# Nanobody mutants against a bacteriophage T5 Orf172 DNA-binding domain-containing protein

Target, a bacteriophage T5 Orf172 DNA-binding domain-containing protein: MTMNKLDENLLETMRIPQSLLYNGYGLNTVQCRKAMKEGGFKYSYGVSQCIQCGHTIRTISWNCIHCSPSSIKYESRYREGGYVYIGSSEFLGLIKIGSCKNIKNRINSLRDQKYAGADDWKIIKSMHFTKNSGEIENKILQSLKEYSIEISYKKDGRLQRARELLNCPPAHAFDELNKHILATKRRSL

Starting nanobody (numbered sequentially, not by an antibody scheme): QVQLQESGGGLVQAGGSLRLSCAASGRTSSIFSVGWFRQAPGKEREFVAAINIISGKTYDADSVKGRFAISRDNAKNTVYLQMNSLKPEDTAVYYCAARVVVSESHAESEYQYWGQGTQVTVSS

Here is the predicted structure of the unmutated complex.
């Protein structure tokens, strides 16, 4: 099911990235929220219409984002400043693009939680942006979409899937990040 | 579903060499790693060597380190085990195995797909 124009306009106005959206068509609330949590999505679309406004976009807590826009503050650093980083695992032979407020905490978390079954994650490049760090992460992932790979691994006895991995030379990710570094410098000059 | 077919086994004199091949078919894009195991008569199946299909990183059992080399040809969906300086104690049925779930362990329980095996016999 495709997204209606009412929802498309709202997502554009609020600048919510597609990488955080889950298509909830045909699922009930319980099924959709479970799938969102398992997949790391922050919003769903294509679910039942909001009685007050008609939009079909919900947070994990099942708030309509049009009628309860403050709920978005808990879900994303999309417009906020932060680091955009490129992580690498020699064990997997793969890289990860991400954003965070604290590089040290993020890399420790990736290693301690054994993301994608690996505990040898390291940051091979990062840059702080005063704003829009989540948007920049999303744009880089979209530009490198053809290199996306999904890996199955076990965590706490349960099969998990890691979806933010790229099978490409790090130089491809460096080039994309550099485009955003250069764009920021031009605006500040 | 992944299917694996070994080839290249046979009879060889001590000190000689053989190259085993493991051809993969089916959903080969799901394969994370391919390994070789062997089972001698009356013994449990043991790990020999493995290769990560993506990174190319290899792992060898101590008993074969320096003598066996595992490699890959991703274009042919084939993994090779080059066995040099063969000894009578290398005599076994050699199995290739594939895993589609990431793990650091090389226990046979971590491998989901198995070939039928190929016999290697090393004469003294």
């Amino acid at each position: 099911m495709t997204m209606n124009k009412l929802d498309e306009n709202l997502l554009e106005t609020m600048r919510i990235p597609q990488s955080l959206l889950y298509n909830g068509y045909g699922l009930n609330t319980v099924q959709c929220r479970k799938a969102m949590k398992e997949g790391g999505f922050k919003y769903s679309y294509g679910v039942s219409q909001c009685i007050q406004c008609g939009h079909t976009i919900r947070t994990i807590s099942w708030n309509c984002i049009h009628c309860s826009p403050s709920s978005i503050k808990y879900e994303s650093r999309y417009r906020e400043g932060g680091y955009v980083y490129i992580g690498s695992s020699e064990f997997l032979g793969l890289i990860k693009i991400g954003s965070c407020k604290n590089i040290k905490n993020r890399i420790n978390s990736l290693r301690d939680q054994k993301y994608a079954g690996a505990d040898d994650w390291k940051i091979i490049k990062s840059m702080h942006f005063t704003k829009n760090s989540g948007e920049i992460e999303n744009k880089i992932l979209q530009s490198l979409k053809e290199y996306s790979i999904e890996i199955s691994y076990k965590k706490d006895g349960r099969l998990q899937r890691a979806r933010e991995l790229l099978n490409c030379p790090p130089a491809h990710a460096f080039d994309e990040l550099n485009k955003h570094i250069l764009a920021t410098k031009r605006r500040s000059l | 579903q992944v299917q694996l077919q070994e080839s290249g086994g046979g009879l060889v004199q001590a000190g000689g060499s053989l190259r085993l091949s493991c051809a993969a078919s089916g959903r080969t894009s799901s394969i994370f790693s391919v390994g070789w195991f062997r089972q001698a008569p009356g013994k449990e199946r043991e790990f020999v060597a493995a290769i990560n299909i993506i990174s190319g990183k290899t792992y060898d059992a101590d008993s074969v380190k320096g003598r066996f080399a595992i490699s890959r040809d991703n274009a042919k969906n084939t993994v090779y085990l080059q066995m040099n300086s063969l000894k009578p104690e290398d005599t076994a049925v050699y199995y290739c195995a594939a895993r589609v779930v990431v793990s650091e362990s090389h226990a046979e329980s971590e491998y989901q797909y198995w070939g039928q095996g190929t016999q290697v016999t090393v004469s003294s």

All structures and binding outcomes here were computed predictions, and none was measured in an experiment.

## 1. N52->G and E104->R

With N52->G and E104->R in the binder, predicted binding went up. In CDR3, E104 had rested on target F91, close to the like charge of target D119. R104 kept the F91 contact, formed a salt bridge with D119, hydrogen-bonded to the backbone of target G117 and packed against target K114 despite their shared positive charge. Binder V102 also gained contact with target Y153.

In CDR2, G52 gave up the asparagine's hydrogen bond to the F91 backbone. Turning repulsion into attraction was a plausible source of the gain, though neither mutation was tested alone. This mutant became the incumbent.

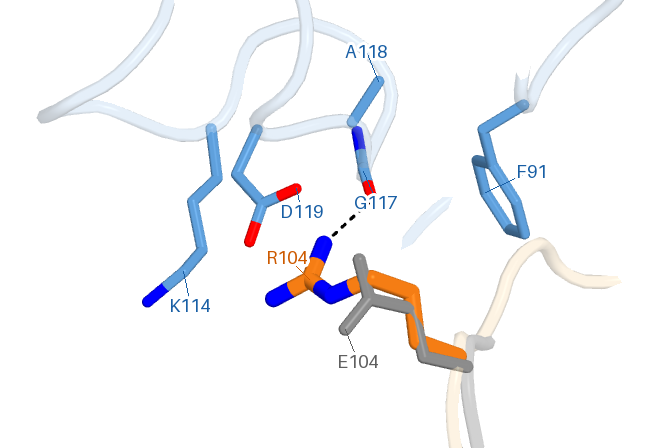
E104->R beside target F91, K114, G117 and D119, with the old side chain gray, the new one orange and target residues blue. Dashes in these pictures mark polar contacts in a single prediction; some don't hold up in repeat predictions, and the text doesn't count them.

## 2. S55->T and V102->I

The sequence containing S55->T and V102->I was predicted to bind far more loosely than the incumbent. Binder S55 had only grazed target residues E90 to G93, whereas V102 had nestled among target F91, L92, G117, I151 and Y153, sharing a backbone hydrogen bond with target S152. The mutant could not be placed reliably, so crowding by the larger isoleucine remained a guess. Neither mutation was kept.

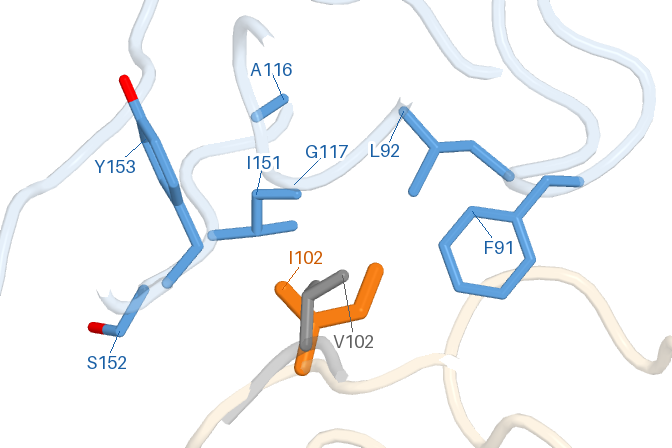
V102->I among target F91, L92, G117, I151, S152 and Y153.

## 3. S55->N and V102->Y

S55->N and V102->Y left the nanobody a much weaker predicted binder, and the incumbent stayed. Asparagine lengthened a peripheral CDR2 side chain, while tyrosine put an aromatic ring in the compact valine's place between target F91 and I151. The ring may have been too bulky, but there was no dependable complex in which to check.

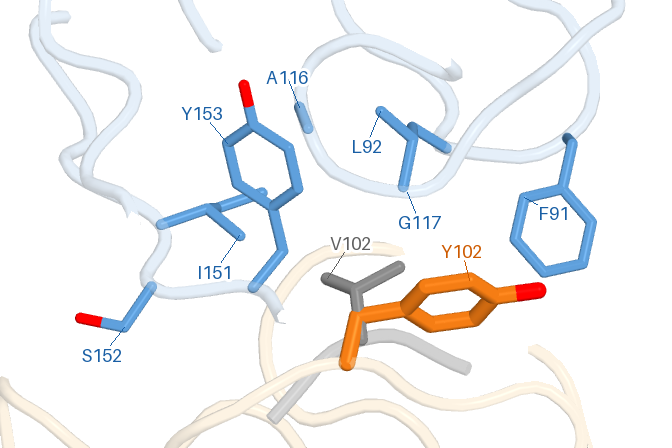
V102->Y with target F91, L92, I151 and Y153.

## 4. K57->L and V101->I

Predicted binding moved upward with K57->L and V101->I. In CDR2, K57 had only brushed target E90 and F91, while L57 settled against the F91 ring, a natural partner for leucine. In CDR3, I101 met the same target residues as the valine: S152, Y153 and L159. Binder V102 lost its Y153 contact. Either mutation may have helped by burying more nonpolar surface, and both passed into the new incumbent.

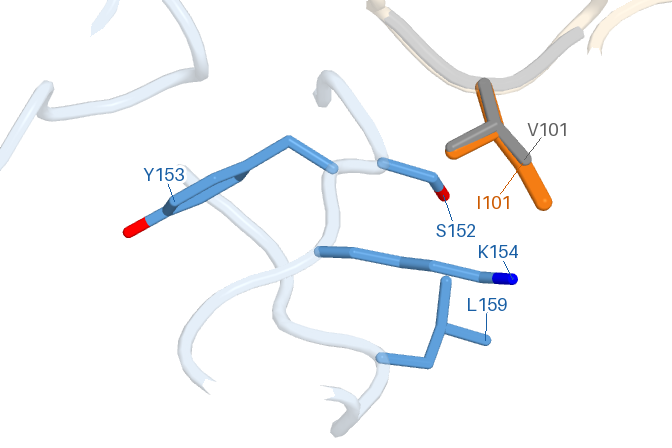
V101->I beside target S152, Y153, K154 and L159.

## 5. V100->N and I101->Q

The sequence with V100->N and I101->Q was computed to bind far less tightly and was dropped. Binder V100 had scarcely reached target S152, but I101 had lain against target S152, Y153 and L159. Polar amides are costly to bury without hydrogen-bond partners, which may have made them a poor match for these strands. The mutant's position was too uncertain to reveal new contacts.

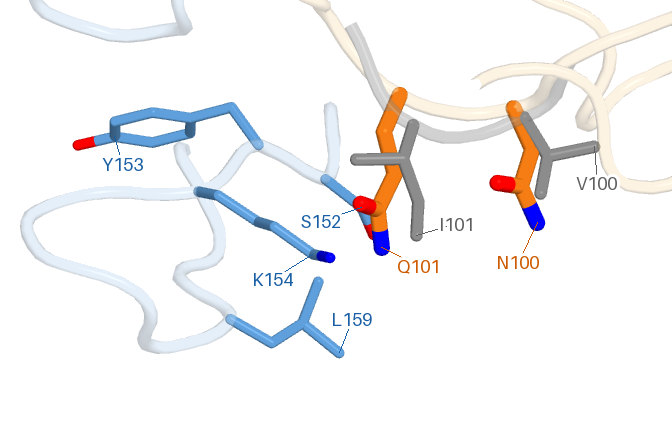
I101->Q and V100->N laid onto the incumbent's pose, near target S152, Y153, K154 and L159.

## 6. I54->T and V102->Q

I54->T and V102->Q made for a much weaker binder in the prediction, so the incumbent stood. In CDR2, I54 had covered target G93 and L94, and in CDR3, V102 had sat against target F91, L92, G117 and I151. No trustworthy binding arrangement emerged, possibly because both loops now presented polar groups to largely nonpolar surfaces.

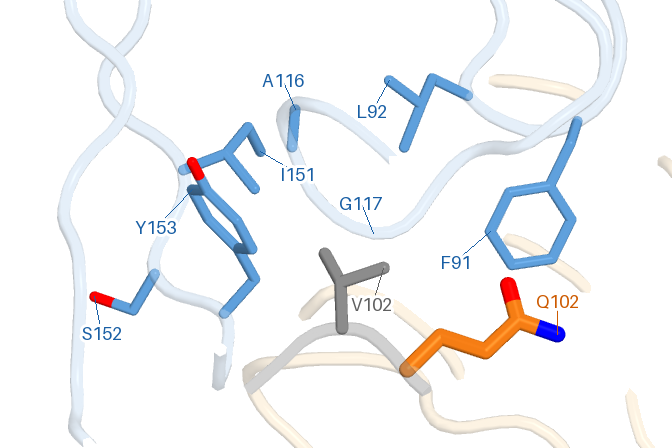
V102->Q laid onto the incumbent's pose, among target F91, L92, G117 and I151.

## 7. F32->Y and S55->E

Predicted binding fell steeply with F32->Y and S55->E, and neither was retained. F32, in CDR1, had packed against target F91 and L92, and tyrosine added a hydroxyl to its ring. Glutamate put a negative charge where binder S55 had skimmed target E90. A buried hydroxyl or charge repulsion could have been responsible, but the mutant had no reliable placement to support either idea.

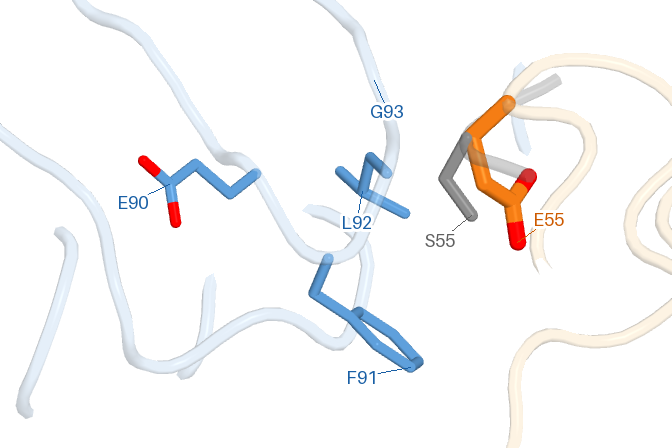
S55->E next to target E90, F91, L92 and G93.

## 8. S55->N and L57->R

The sequence containing S55->N and L57->R was predicted to bind more loosely. Unlike the serine, binder N55 hydrogen-bonded to the backbone of target F91. However, R57 gave up the leucine's packing on F91 and hardly reached target E90. Elsewhere, binder I101 gained target K154, while I54 and R104 lost packing on target G93 and D119, respectively. The new bond apparently did not repay the lost packing, and the incumbent remained.

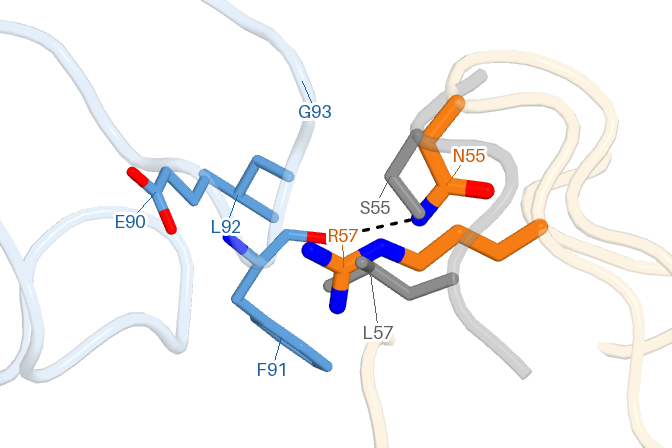
S55->N and L57->R along target E90, F91, L92 and G93.

## 9. S55->N and I101->V

S55->N with the reversion I101->V left a weaker predicted binder, which was set aside. Binder N55 again bonded to the target F91 backbone, and V101 kept the isoleucine's partners, target S152, Y153 and L159. The losses lay elsewhere: binder L57 came off F91, and R104 stopped packing against target D119. Similar losses in mutant 8 suggested that N55 shifted the fit, though the smaller valine could also have contributed.

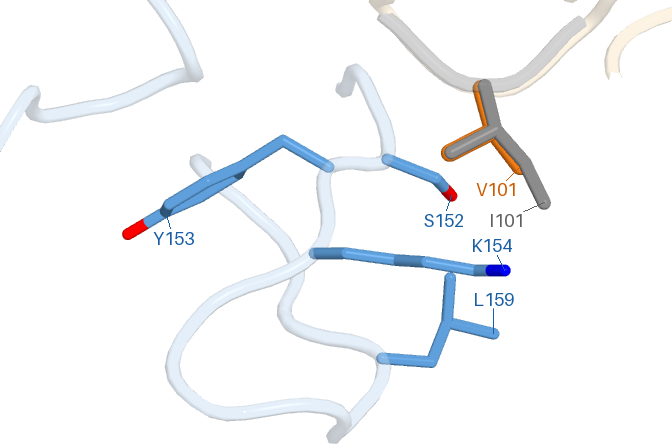
I101->V beside target S152, Y153, K154 and L159.

## 10. S33->A and R99->Q

With S33->A and R99->Q, predicted binding rose, and the mutant became the incumbent. Neither position 33 in CDR1 nor position 99 in CDR3 touched the target consistently, before or after, and binder V102 lost its packing on target L92 and G117. The contacts did not explain the gain. An indirect effect on loop shape or overall charge was possible.

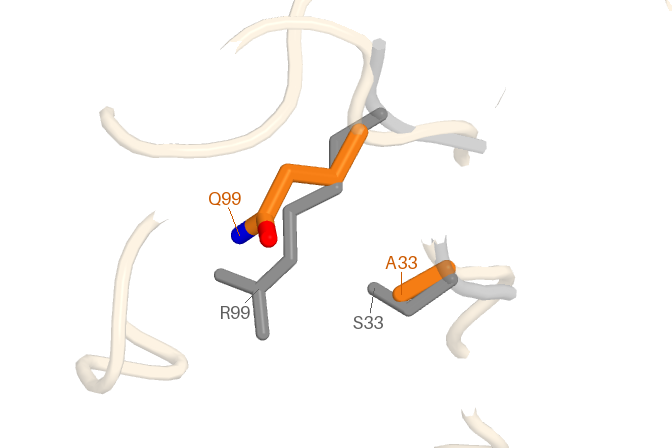
S33->A and R99->Q, with no target residue close enough to be drawn.

## 11. S103->G and R104->S

The sequence carrying S103->G and R104->S was modelled as binding less tightly and was not kept. Binder position 103 grazed target F91 as either residue. S104 still packed on F91 but lacked the arginine's salt bridge to target D119, hydrogen bond to target G117 and contact with target K114. Binder V102 regained G117. Losing arginine's reach and charge seemed a likely cause, although glycine may also have loosened CDR3.

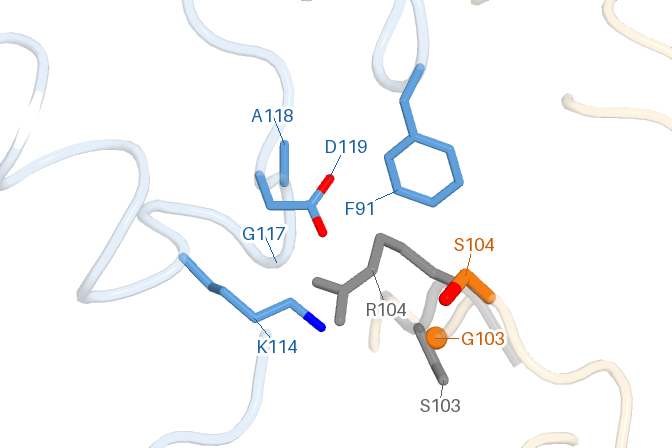
R104->S and S103->G near target F91, K114, G117 and D119.

## 12. V102->L and S103->R

V102->L and S103->R left the nanobody a far weaker predicted binder than the incumbent, which stayed. Binder V102 had fitted against target F91 and I151 while pairing with the backbone of target S152, and S103 had made only glancing contact with F91. The mutant found no convincing position on the target. Leucine's different shape or arginine's bulk and charge might have disturbed this stretch of CDR3.

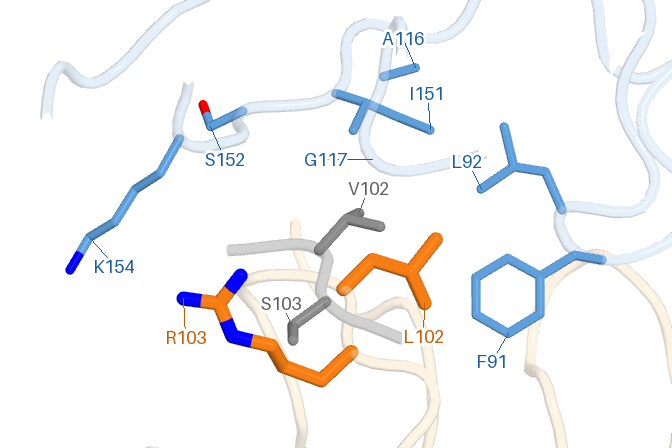
V102->L and S103->R with target F91, I151, S152 and K154.

## 13. S55->G and R104->N

Computed binding went down with S55->G and R104->N, and both were discarded. Binder G55 kept only faint contact with target L92 and G93, part of the stretch that serine had skimmed. N104 retained target F91 but none of the arginine's links to target K114, G117 and D119. As in mutant 11, a short neutral side chain seemed unable to stand in for arginine, though again it was not the only change.

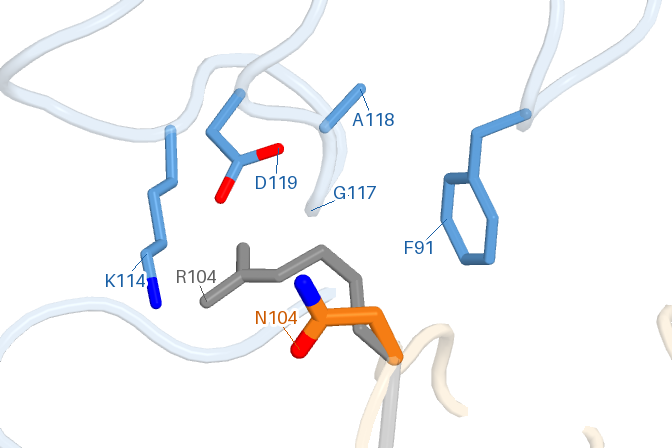
R104->N beside target F91, K114, G117 and D119.

## 14. I54->M and I101->R

The sequence containing I54->M and I101->R was predicted to bind more loosely, leaving the incumbent in place. Binder M54 kept target L94 and extended to target I149. R101 held target L159 and picked up S152, but lost the isoleucine's packing on target Y153 and K154 and brought a positive charge near that lysine.

Binder V102 gained target L92, G117 and Y153, while R104 lost packing on target K114 and D119. Repulsion from K154, together with the lost packing, may have outweighed the added contacts.

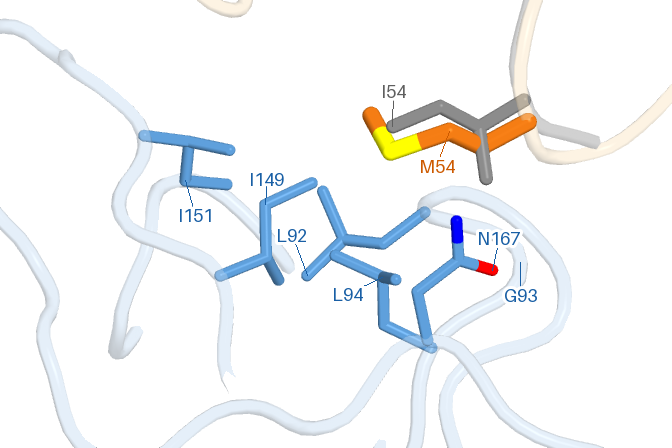
I54->M near target G93, L94, I149 and N167.

## 15. V102->I and R104->W

V102->I and R104->W produced a much weaker predicted binder and were not carried forward. Binder I102 reproduced the valine's packing on target F91 and I151 and its backbone bond to target S152. W104 kept F91 and the hydrogen bond to target G117, but lost target K114 and the salt bridge to target D119. The missing charge pair probably mattered, yet the contacts did not explain why the drop exceeded those of mutants 11 and 13.

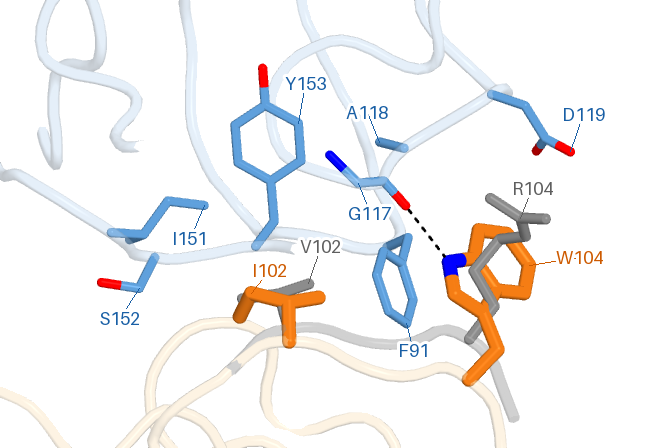
V102->I and R104->W among target F91, G117, D119, I151 and S152.

## 16. F32->D and L57->R

Predicted binding declined with F32->D and L57->R, so the incumbent held. Binder F32 had rested on target F91 and L92, whereas D32 made no lasting contact. R57 packed on F91, as leucine had, and added a salt bridge to target E90, while binder V102 regained target G117. The new charge pair apparently could not make up for removing an aromatic ring from a hydrophobic patch.

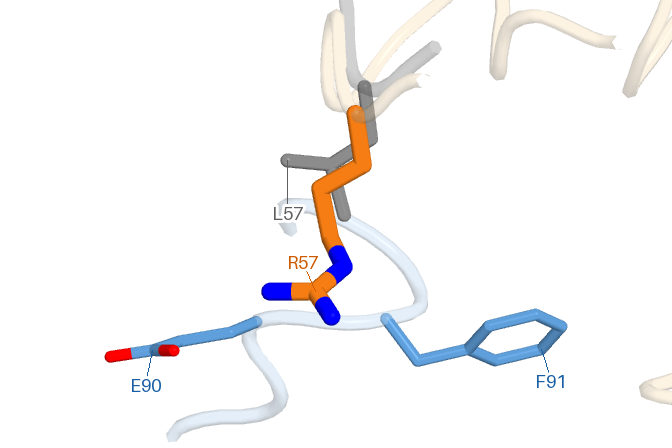
L57->R beside target E90 and F91.

## 17. I54->V and R104->G

The sequence with I54->V and R104->G was computed to bind less tightly and was dropped. Binder V54 kept target L94 and added G93, and binder V102 regained target G117. G104, having no side chain, merely brushed target F91 and lost the arginine's salt bridge and hydrogen bond. The contacts pointed to position 104 as the likelier cause.

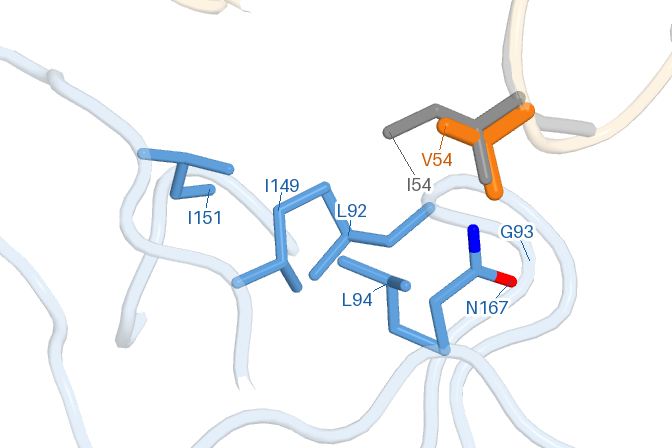
I54->V near target L92, G93, L94 and I149.

## 18. I54->P and S55->I

I54->P and S55->I left the nanobody a far weaker predicted binder, and neither was adopted. Binder P54 traded target L94 for I149 and made a backbone hydrogen bond to target N167. I55 packed on target G93 and L94, where serine had offered little contact. Farther away, binder F32 lost target F91 and R104 parted from target K114. Proline's rigid backbone or the bulkier isoleucine may have reshaped CDR2 and unsettled the other loops.

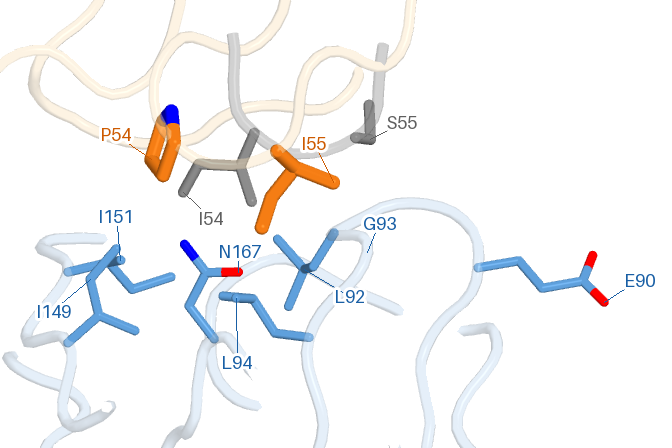
I54->P and S55->I with target G93, L94, I149 and N167.

## The final design and what the predictions favored

The best design was mutant 10, which carried S33->A, N52->G, K57->L, R99->Q, V101->I and E104->R. It was predicted to bind far better than the starting nanobody, with a confidently modelled interface.

Final sequence: QVQLQESGGGLVQAGGSLRLSCAASGRTSSIFAVGWFRQAPGKEREFVAAIGIISGLTYDADSVKGRFAISRDNAKNTVYLQMNSLKPEDTAVYYCAAQVIVSRSHAESEYQYWGQGTQVTVSS

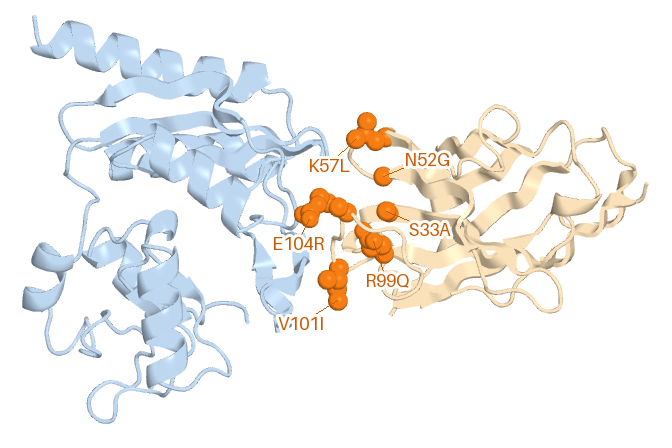
The whole final complex, with the target pale blue, the binder pale orange and side chains that differ from the start as orange spheres.

The predictions favored a binder that surrounded target F91, here with F32, L57, V102 and R104. That meant an aromatic ring at binder position 32, which also covered target L92, and an aliphatic side chain at 57. Isoleucines extended the nonpolar surface, at 54 onto target L94 and at 101 onto target Y153, K154 and L159. Position 102 favored a compact valine against target F91 and I151, its backbone paired with target S152. Position 104 favored a long, positive side chain that reached target D119 and the G117 backbone.

The predictions disfavored larger or polar residues at binder position 102, neutral replacements at 104, and polar or charged residues at 32, 54, 57 and 101. Every mutant that replaced the lightly engaged S55 also fared worse, including the one with proline at 54. Because mutations always came in pairs, these preferences were inferences from contacts and recurring outcomes, best supported for keeping V102 and R104.